# Designing a nanobody against ribonuclease VapC

The target is ribonuclease VapC from Actinomycetota: MTTAAQTRPVLVDTNVASYMLVRSGEQRALWSEHLLGRVLVIAVQTRVELLALPLTNNWGERKANRLVETLEGLPVVPVDVEVQQRYVALSAWGRRTGHAIGQPAQVADRWIAATALAHDLELATQDGHFDGIPDLKRLPAV

The starting binder is a nanobody, numbered sequentially along its chain: QVQLVETGGGLVQPGGSLRLSCTASGFTFSTQSTTWYRQAPGKQRELVAVIGAVDDDTNYTDSVRGRFTISRDNTKNMVYLQMNSLKPEDTAVYYCNVLFQDSWGQGTQVTVSS

Computed backbone of the complex, before any changes:
Amino acid sequence: MTTAAQTRPVLVDTNVASYMLVRSGEQRALWSEHLLGRVLVIAVQTRVELLALPLTNNWGERKANRLVETLEGLPVVPVDVEVQQRYVALSAWGRRTGHAIGQPAQVADRWIAATALAHDLELATQDGHFDGIPDLKRLPAV
Amino acid sequence: QVQLVETGGGLVQPGGSLRLSCTASGFTFSTQSTTWYRQAPGKQRELVAVIGAVDDDTNYTDSVRGRFTISRDNTKNMVYLQMNSLKPEDTAVYYCNVLFQDSWGQGTQVTVSS
């Protein structure tokens, strides 16, 4: 009965996804090992942020095409009504409590948190902006 | 359905070399972040080497850096692990896997005996 939690997908935030797909270095190996055996998914917000990288960093056509092809194979959690409702609730809660997730600058993280909450997914992140959000499940730290 | 098949293992003496191959059905390696893992008896699987999806950059666990090389041949749809200067502590079953799949092959046994 308890093994279902170990087989549920993990939502990776944009930074973790970037480390694993785009950025070279030590963080890629760390996150690959930490997420060993898990099925990974991303939010729509993360997909859009990753698709923007070739344009904002002036990548060559070959590298840009490889990223697009990689992302076509990556499961994306859609922005359904449940995600939208969680986003609205997070905005109101964050404004009311002073939590960073409610700040205008944190729109991207708010969509990611809303996606995790709406679908009861563990979130893999190094970002402290997700700390203290009620009911948000965090993957244990490395 | 993605399936991965590891080949190339065997028995070698310390200091020897082996080249492991990973083949796949159901996808192509050309845009996949691919990782070699190993599992020694009684231990958890550990990362050995990774090759990035977008830029072909590689990374290695410290114990194999300089001795092992991961590579990808997109024309053959294969990923390799070249293992040189093998040590007894490299004895393990070796597996390849891709970042966003939860499917494992049977692995290939590498045995380095003195």

All structures and binding effects described here come from computation, and none has been measured.

## CDR1 and CDR3 at the target's helices

Trial 1 makes T35→R in the binder's CDR1, and predicted binding is reduced. The threonine only grazes target S32, and the arginine variant cannot be placed reliably on the target. A long, charged side chain may have too little room here.

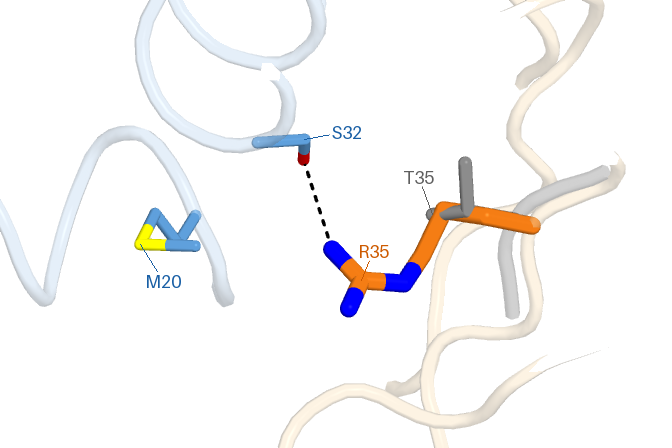
T35→R near target M20 and S32, with the old side chain in gray, the new one in orange and target residues in blue. Only one of the repeated predictions is pictured each time, with dashes for its possible hydrogen bonds; only those that persist from model to model count as bonds in the text.

Trial 2 makes L99→F in CDR3, leaving predicted binding unchanged. The leucine rests against target M20. The ring keeps that nonpolar contact and also reaches target S32, to no evident benefit.

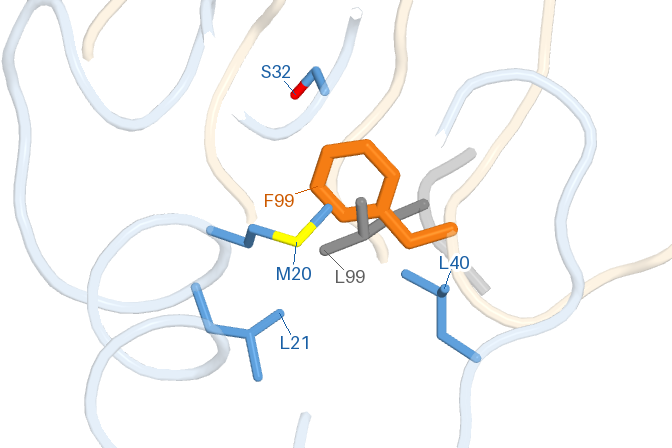
L99→F with target M20, L21, S32 and L40.

With L99→I in trial 3, predicted binding is again unchanged. Isoleucine also lies against target M20, while binder S30 loses its backbone hydrogen bond to target R66. Position 99 seems to accept several nonpolar shapes.

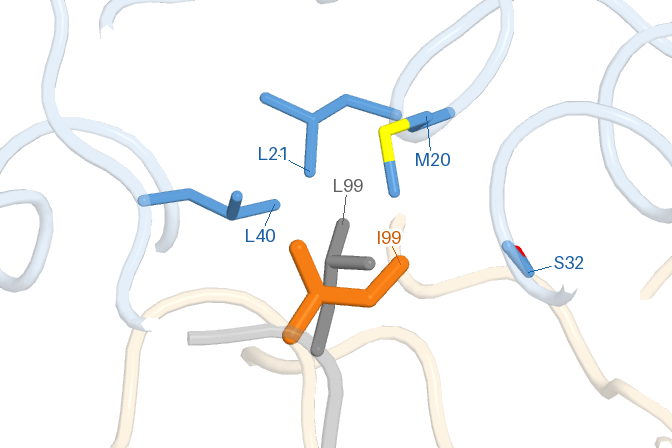
L99→I with target M20, L21, S32 and L40.

Trial 4 combines T31→Y in CDR1 with D57→F in CDR2 and is predicted to bind worse. T31 leans on target E69 and makes a backbone hydrogen bond to T70, while binder D57 hydrogen-bonds to target S24 and R28. The variant has no dependable bound structure, and either bulky ring could be responsible.

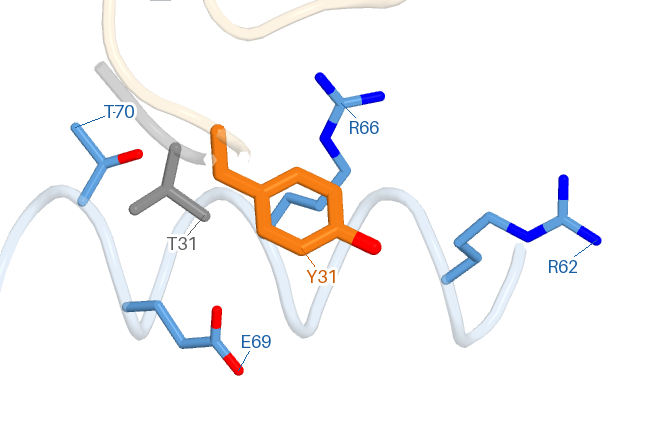
T31→Y, laid onto the earlier design's pose, with target R62, R66, E69 and T70.

In trial 5, S30→R, G52→S and L99→Y together are predicted to diminish binding. Beforehand, the S30 backbone bonds to target R66, G52 skims target R28 and R66, and L99 meets target M20. No convincing complex emerges, so the cause cannot be singled out. The starting design remains the best design so far.

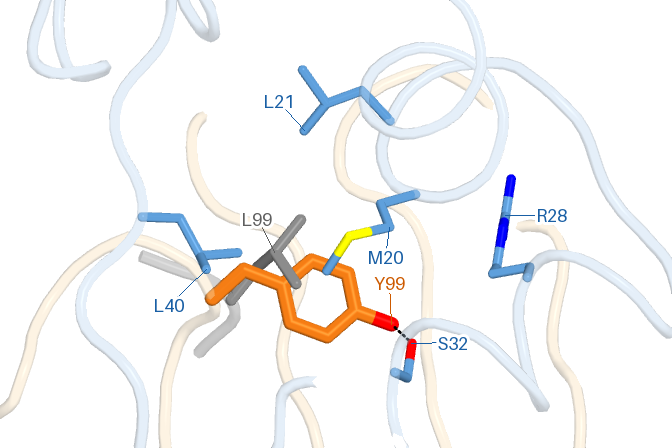
L99→Y with target M20, L21, R28, S32 and L40.

Trial 6 makes T31→P, and predicted binding is improved. Proline keeps the backbone hydrogen bond to target T70 but gives up the contact with E69. Binder A53 now touches target T70, and binder S30 loses its bond to target R66. These exchanges do not clearly explain the gain, though proline may steady the loop. P31 is carried forward.

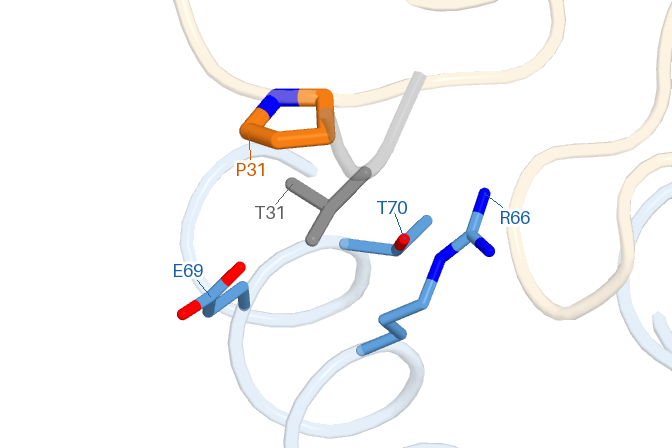
T31→P with target R66, E69 and T70.

## The three loops, from target R28 to E69

Trial 7 pairs D57→E with L99→F, and the result is predicted to bind worse. Glutamate keeps the contacts with target S24 and adds a backbone hydrogen bond to R28. The phenylalanine spreads from target M20 to L21 and L40, so lost contacts at these positions do not explain the decline. L99→F alone was neutral earlier, which casts suspicion on the longer acid without proving the case.

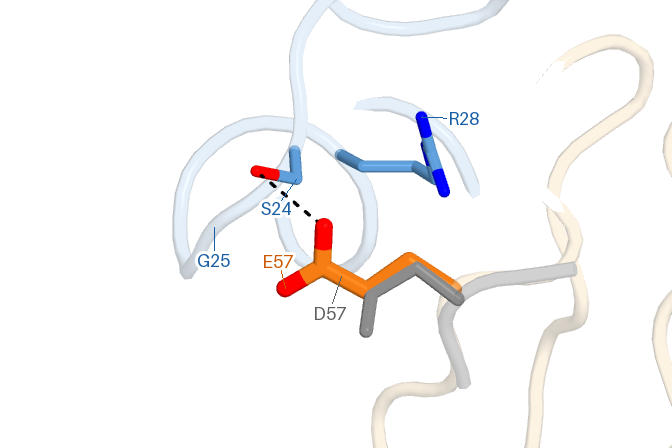
D57→E with target S24, G25 and R28.

Trial 8, G52→Y in CDR2, leaves predicted binding unchanged. Where glycine hardly reaches the target, tyrosine lies against target R28 and hydrogen-bonds to S32. Binder D57 gains a salt bridge to target R28, but binder V50, A53 and N59 lose contacts with target A29, T70 and G25, respectively. Gains and losses may cancel, and the substitution is not kept.

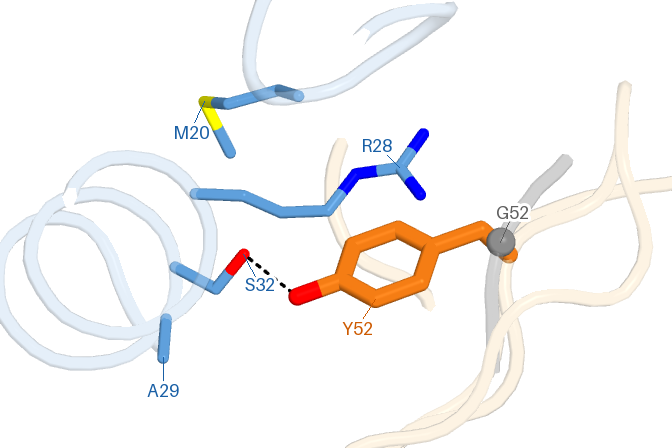
G52→Y with target M20, R28, A29 and S32.

Predicted binding is also unchanged by D102→E in CDR3, in trial 9. Both acids rest on target V39, a nonpolar residue that offers their charge no partner. New contacts from binder V54 to target V22 and binder L99 to target L21 bring no clear advantage, and D102 stays.

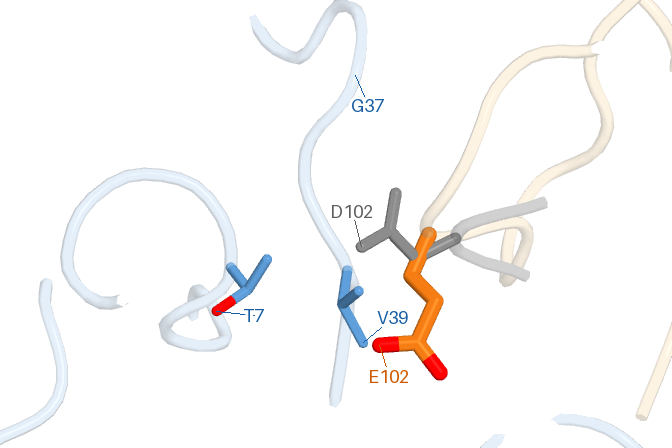
D102→E with target T7, G37 and V39.

Trial 10 makes S30→R and S33→I in CDR1, which together are predicted to boost binding. S30 only brushes target E69, whereas arginine forms a salt bridge with it. Isoleucine gives up the hydrogen bond from S33 to the target's M20 backbone and finds no lasting contact. Elsewhere, binder Q32 meets target T70, and binder F100 and target L40 form a hydrogen bond between their backbones. The charge pair is a plausible cause, but neither substitution is tested alone. Both join P31 in the best design so far.

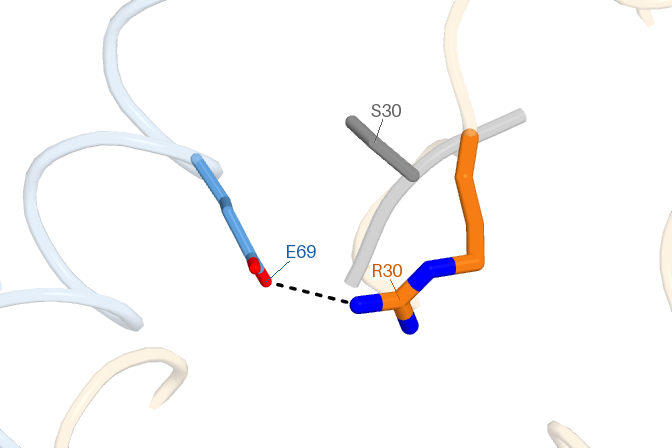
S30→R with target E69.

## CDR2 and the neighboring loops

Trial 11 combines G52→E with D57→N, and predicted binding is sharply reduced. G52 sits just within reach of target R28, and D57 touches target S24 and makes a backbone hydrogen bond to R28. The variant has no reliable placement. Although an acid near arginine looks attractive, it may fit poorly at 52, or the charge may be missed at 57.

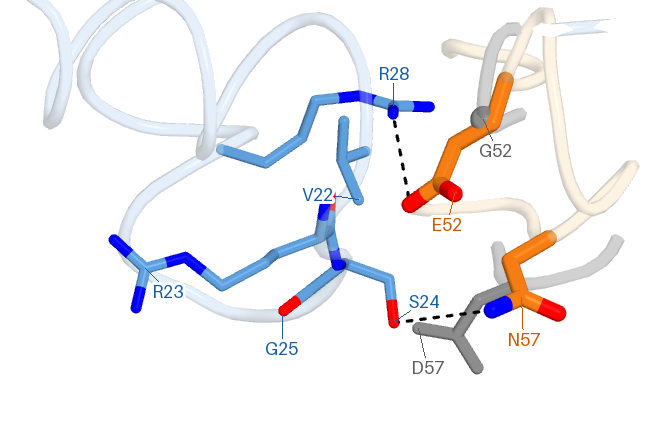
G52→E and D57→N with target V22, R23, S24, G25 and R28.

Trial 12, with D57→N and F100→Y, is predicted to bind worse. The nanobody docks differently: residue 57 leaves target S24 and R28 for L71, E72, L74 and P75. Residue 100 abandons the nonpolar patch of target L21, L40 and L74, instead touching H119 and hydrogen-bonding to D80. A hydroxyl may suit that patch poorly, but the lost charge at 57 could also matter.

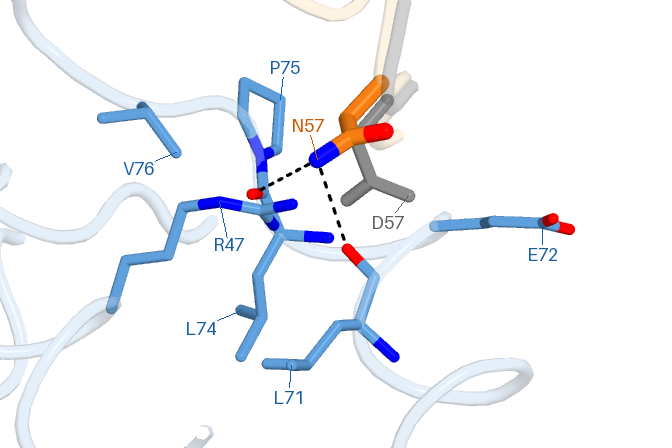
D57→N, with the old binder laid onto the new pose, beside target R47, L71, E72, L74, P75 and V76.

In trial 13, G52→H and F100→L are predicted to diminish binding greatly. Histidine adds polar bulk near target R28, and leucine replaces the ring that covers target L21, L40 and L74. With no trustworthy complex to inspect, their effects cannot be separated.

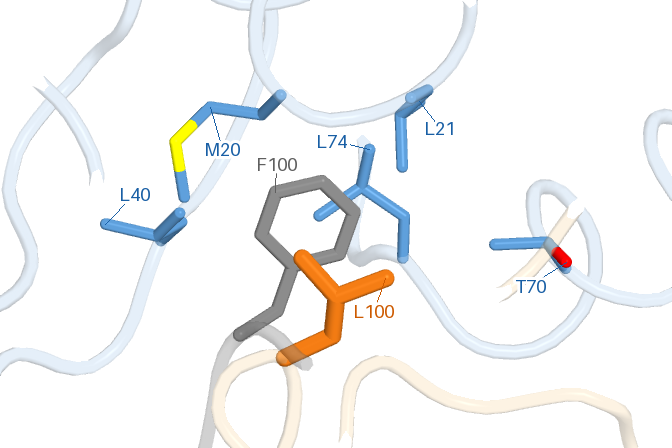
F100→L with target M20, L21, L40, T70 and L74.

Trial 14 makes Q32→R and G52→F, and is predicted to bind far worse. Binder residue 32 trades its contact with target T70 for a glancing one with G73. F52 lies against target R28 and S32 but has no hydroxyl to offer the serine.

The nanobody also shifts. Binder P31 gains contacts with target E69 and T70, and binder I33 reaches target M20. Meanwhile binder Y37, L47 and V50 lose contacts with target S32, A29 and R28, respectively. The design from trial 10 is still the best design so far.

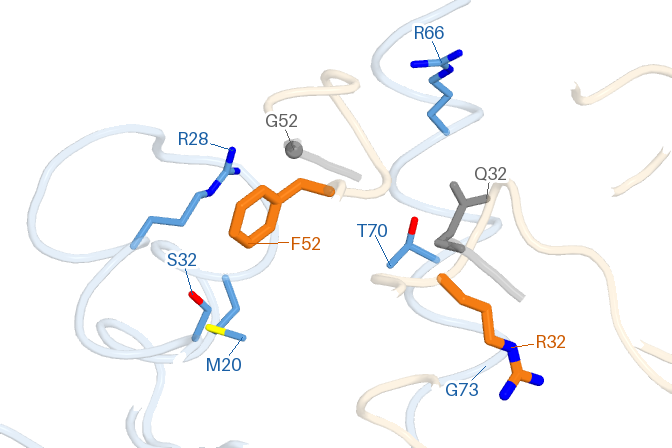
G52→F and Q32→R with target M20, R28, S32, R66, T70 and G73.

Trial 15 combines Q32→R, G52→Y and L99→F, and predicted binding is greatly improved. R32 again leaves target T70 and only skims G73, and the nanobody shifts with the same gains and losses elsewhere as in trial 14. This time, Y52 both rests on target R28 and hydrogen-bonds to S32. Where L99 touched target M20 and L21, F99 covers M20, S32, L35, L36 and L40.

Only the hydroxyl at 52 and the ring at 99 distinguish this variant from the previous one, so one or both probably make the shifted position favorable. G52→Y and L99→F were each neutral alone in earlier designs, which suggests that their value depends on their neighbors. All three substitutions are carried forward.

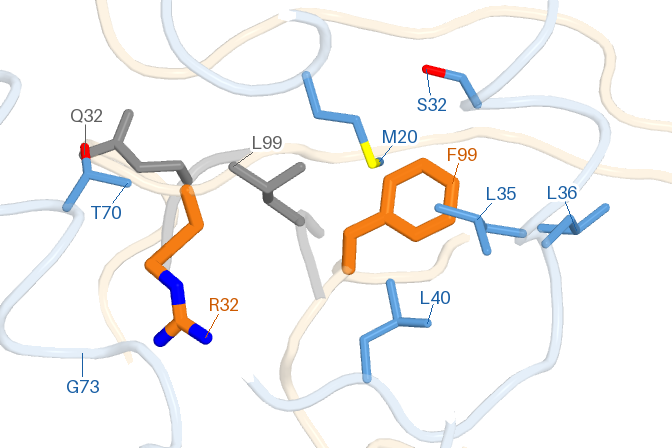
L99→F and Q32→R with target M20, S32, L35, L36, L40, T70 and G73.

## CDR1 at target R66 and CDR2 at target S32

Trial 16 makes P31→L and is predicted to bind better. Leucine keeps the contact with target E69 and the backbone hydrogen bond to T70, but now leans on R66 in place of T70. It probably lies along the nonpolar stems of the arginine and glutamate, showing how charged residues can offer a hydrophobic surface. L31 is kept.

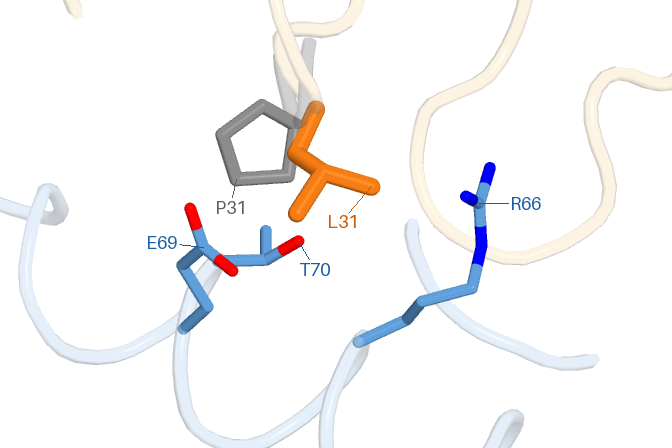
P31→L with target R66, E69 and T70.

With Y52→N in trial 17, predicted binding is greatly reduced. The tyrosine spans target R28 and S32, and the asparagine variant yields no credible complex. Asparagine can hydrogen-bond, but it probably lacks the reach and broad face to replace the ring. Y52 stays.

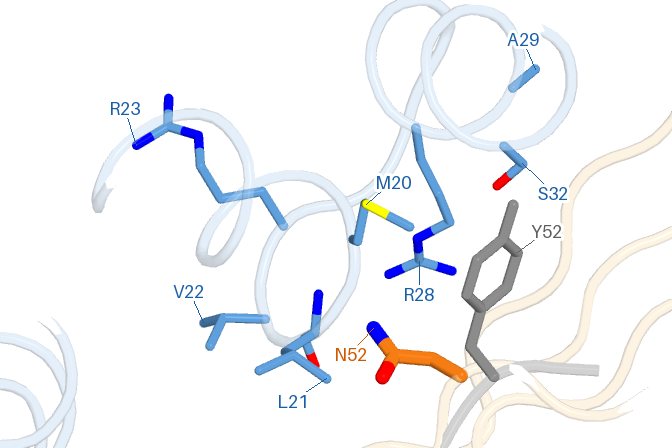
Y52→N with target M20, L21, V22, R23, R28, A29 and S32.

## The whole interface

The best design overall comes from trial 16. It carries S30→R, T31→L, Q32→R, S33→I, G52→Y and L99→F, has a confidently modelled interface, and is predicted to bind far better than the starting nanobody.

Its sequence is: QVQLVETGGGLVQPGGSLRLSCTASGFTFRLRITTWYRQAPGKQRELVAVIYAVDDDTNYTDSVRGRFTISRDNTKNMVYLQMNSLKPEDTAVYYCNVFFQDSWGQGTQVTVSS

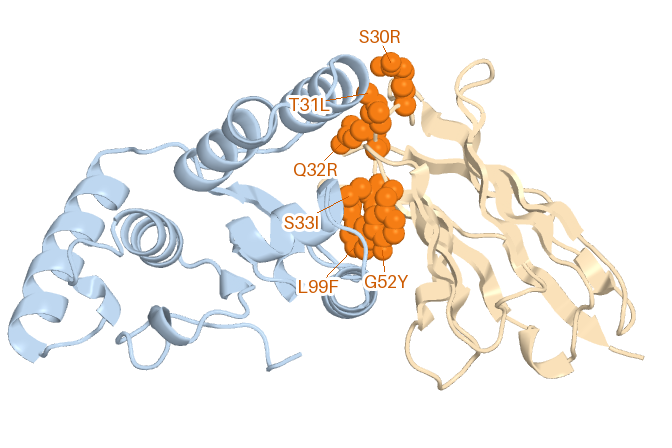
The final complex, with the target in pale blue, the binder in pale orange and side chains that differ from the start as orange spheres.

The predictions favor nonpolar cover for the target's hydrophobic patch. Binder F99 and F100 share target M20 and L40, with F99 extending to L35 and L36, and F100 to V12, L74 and P75. Binder I33 adds to the cover on target M20, and framework residues Y37 and L47 rest on target L36.

Around that patch, they favor complementary charges: binder D55 and D57 with target R28, binder D56 with target R66, and binder R30 with target E69. Binder R30 and R72 also lie near the like-charged target R66, so added positive charge there calls for caution. Position 31 is best served by leucine against target R66 and E69. In the final arrangement, position 52 favors tyrosine, with its ring on target R28 and its hydroxyl at S32.

The predictions argue against arginine at binder position 35 and against asparagine in place of Y52. Every variant that replaces D57 or F100 is also predicted to bind worse, though always alongside another substitution, so keeping both is the cautious choice.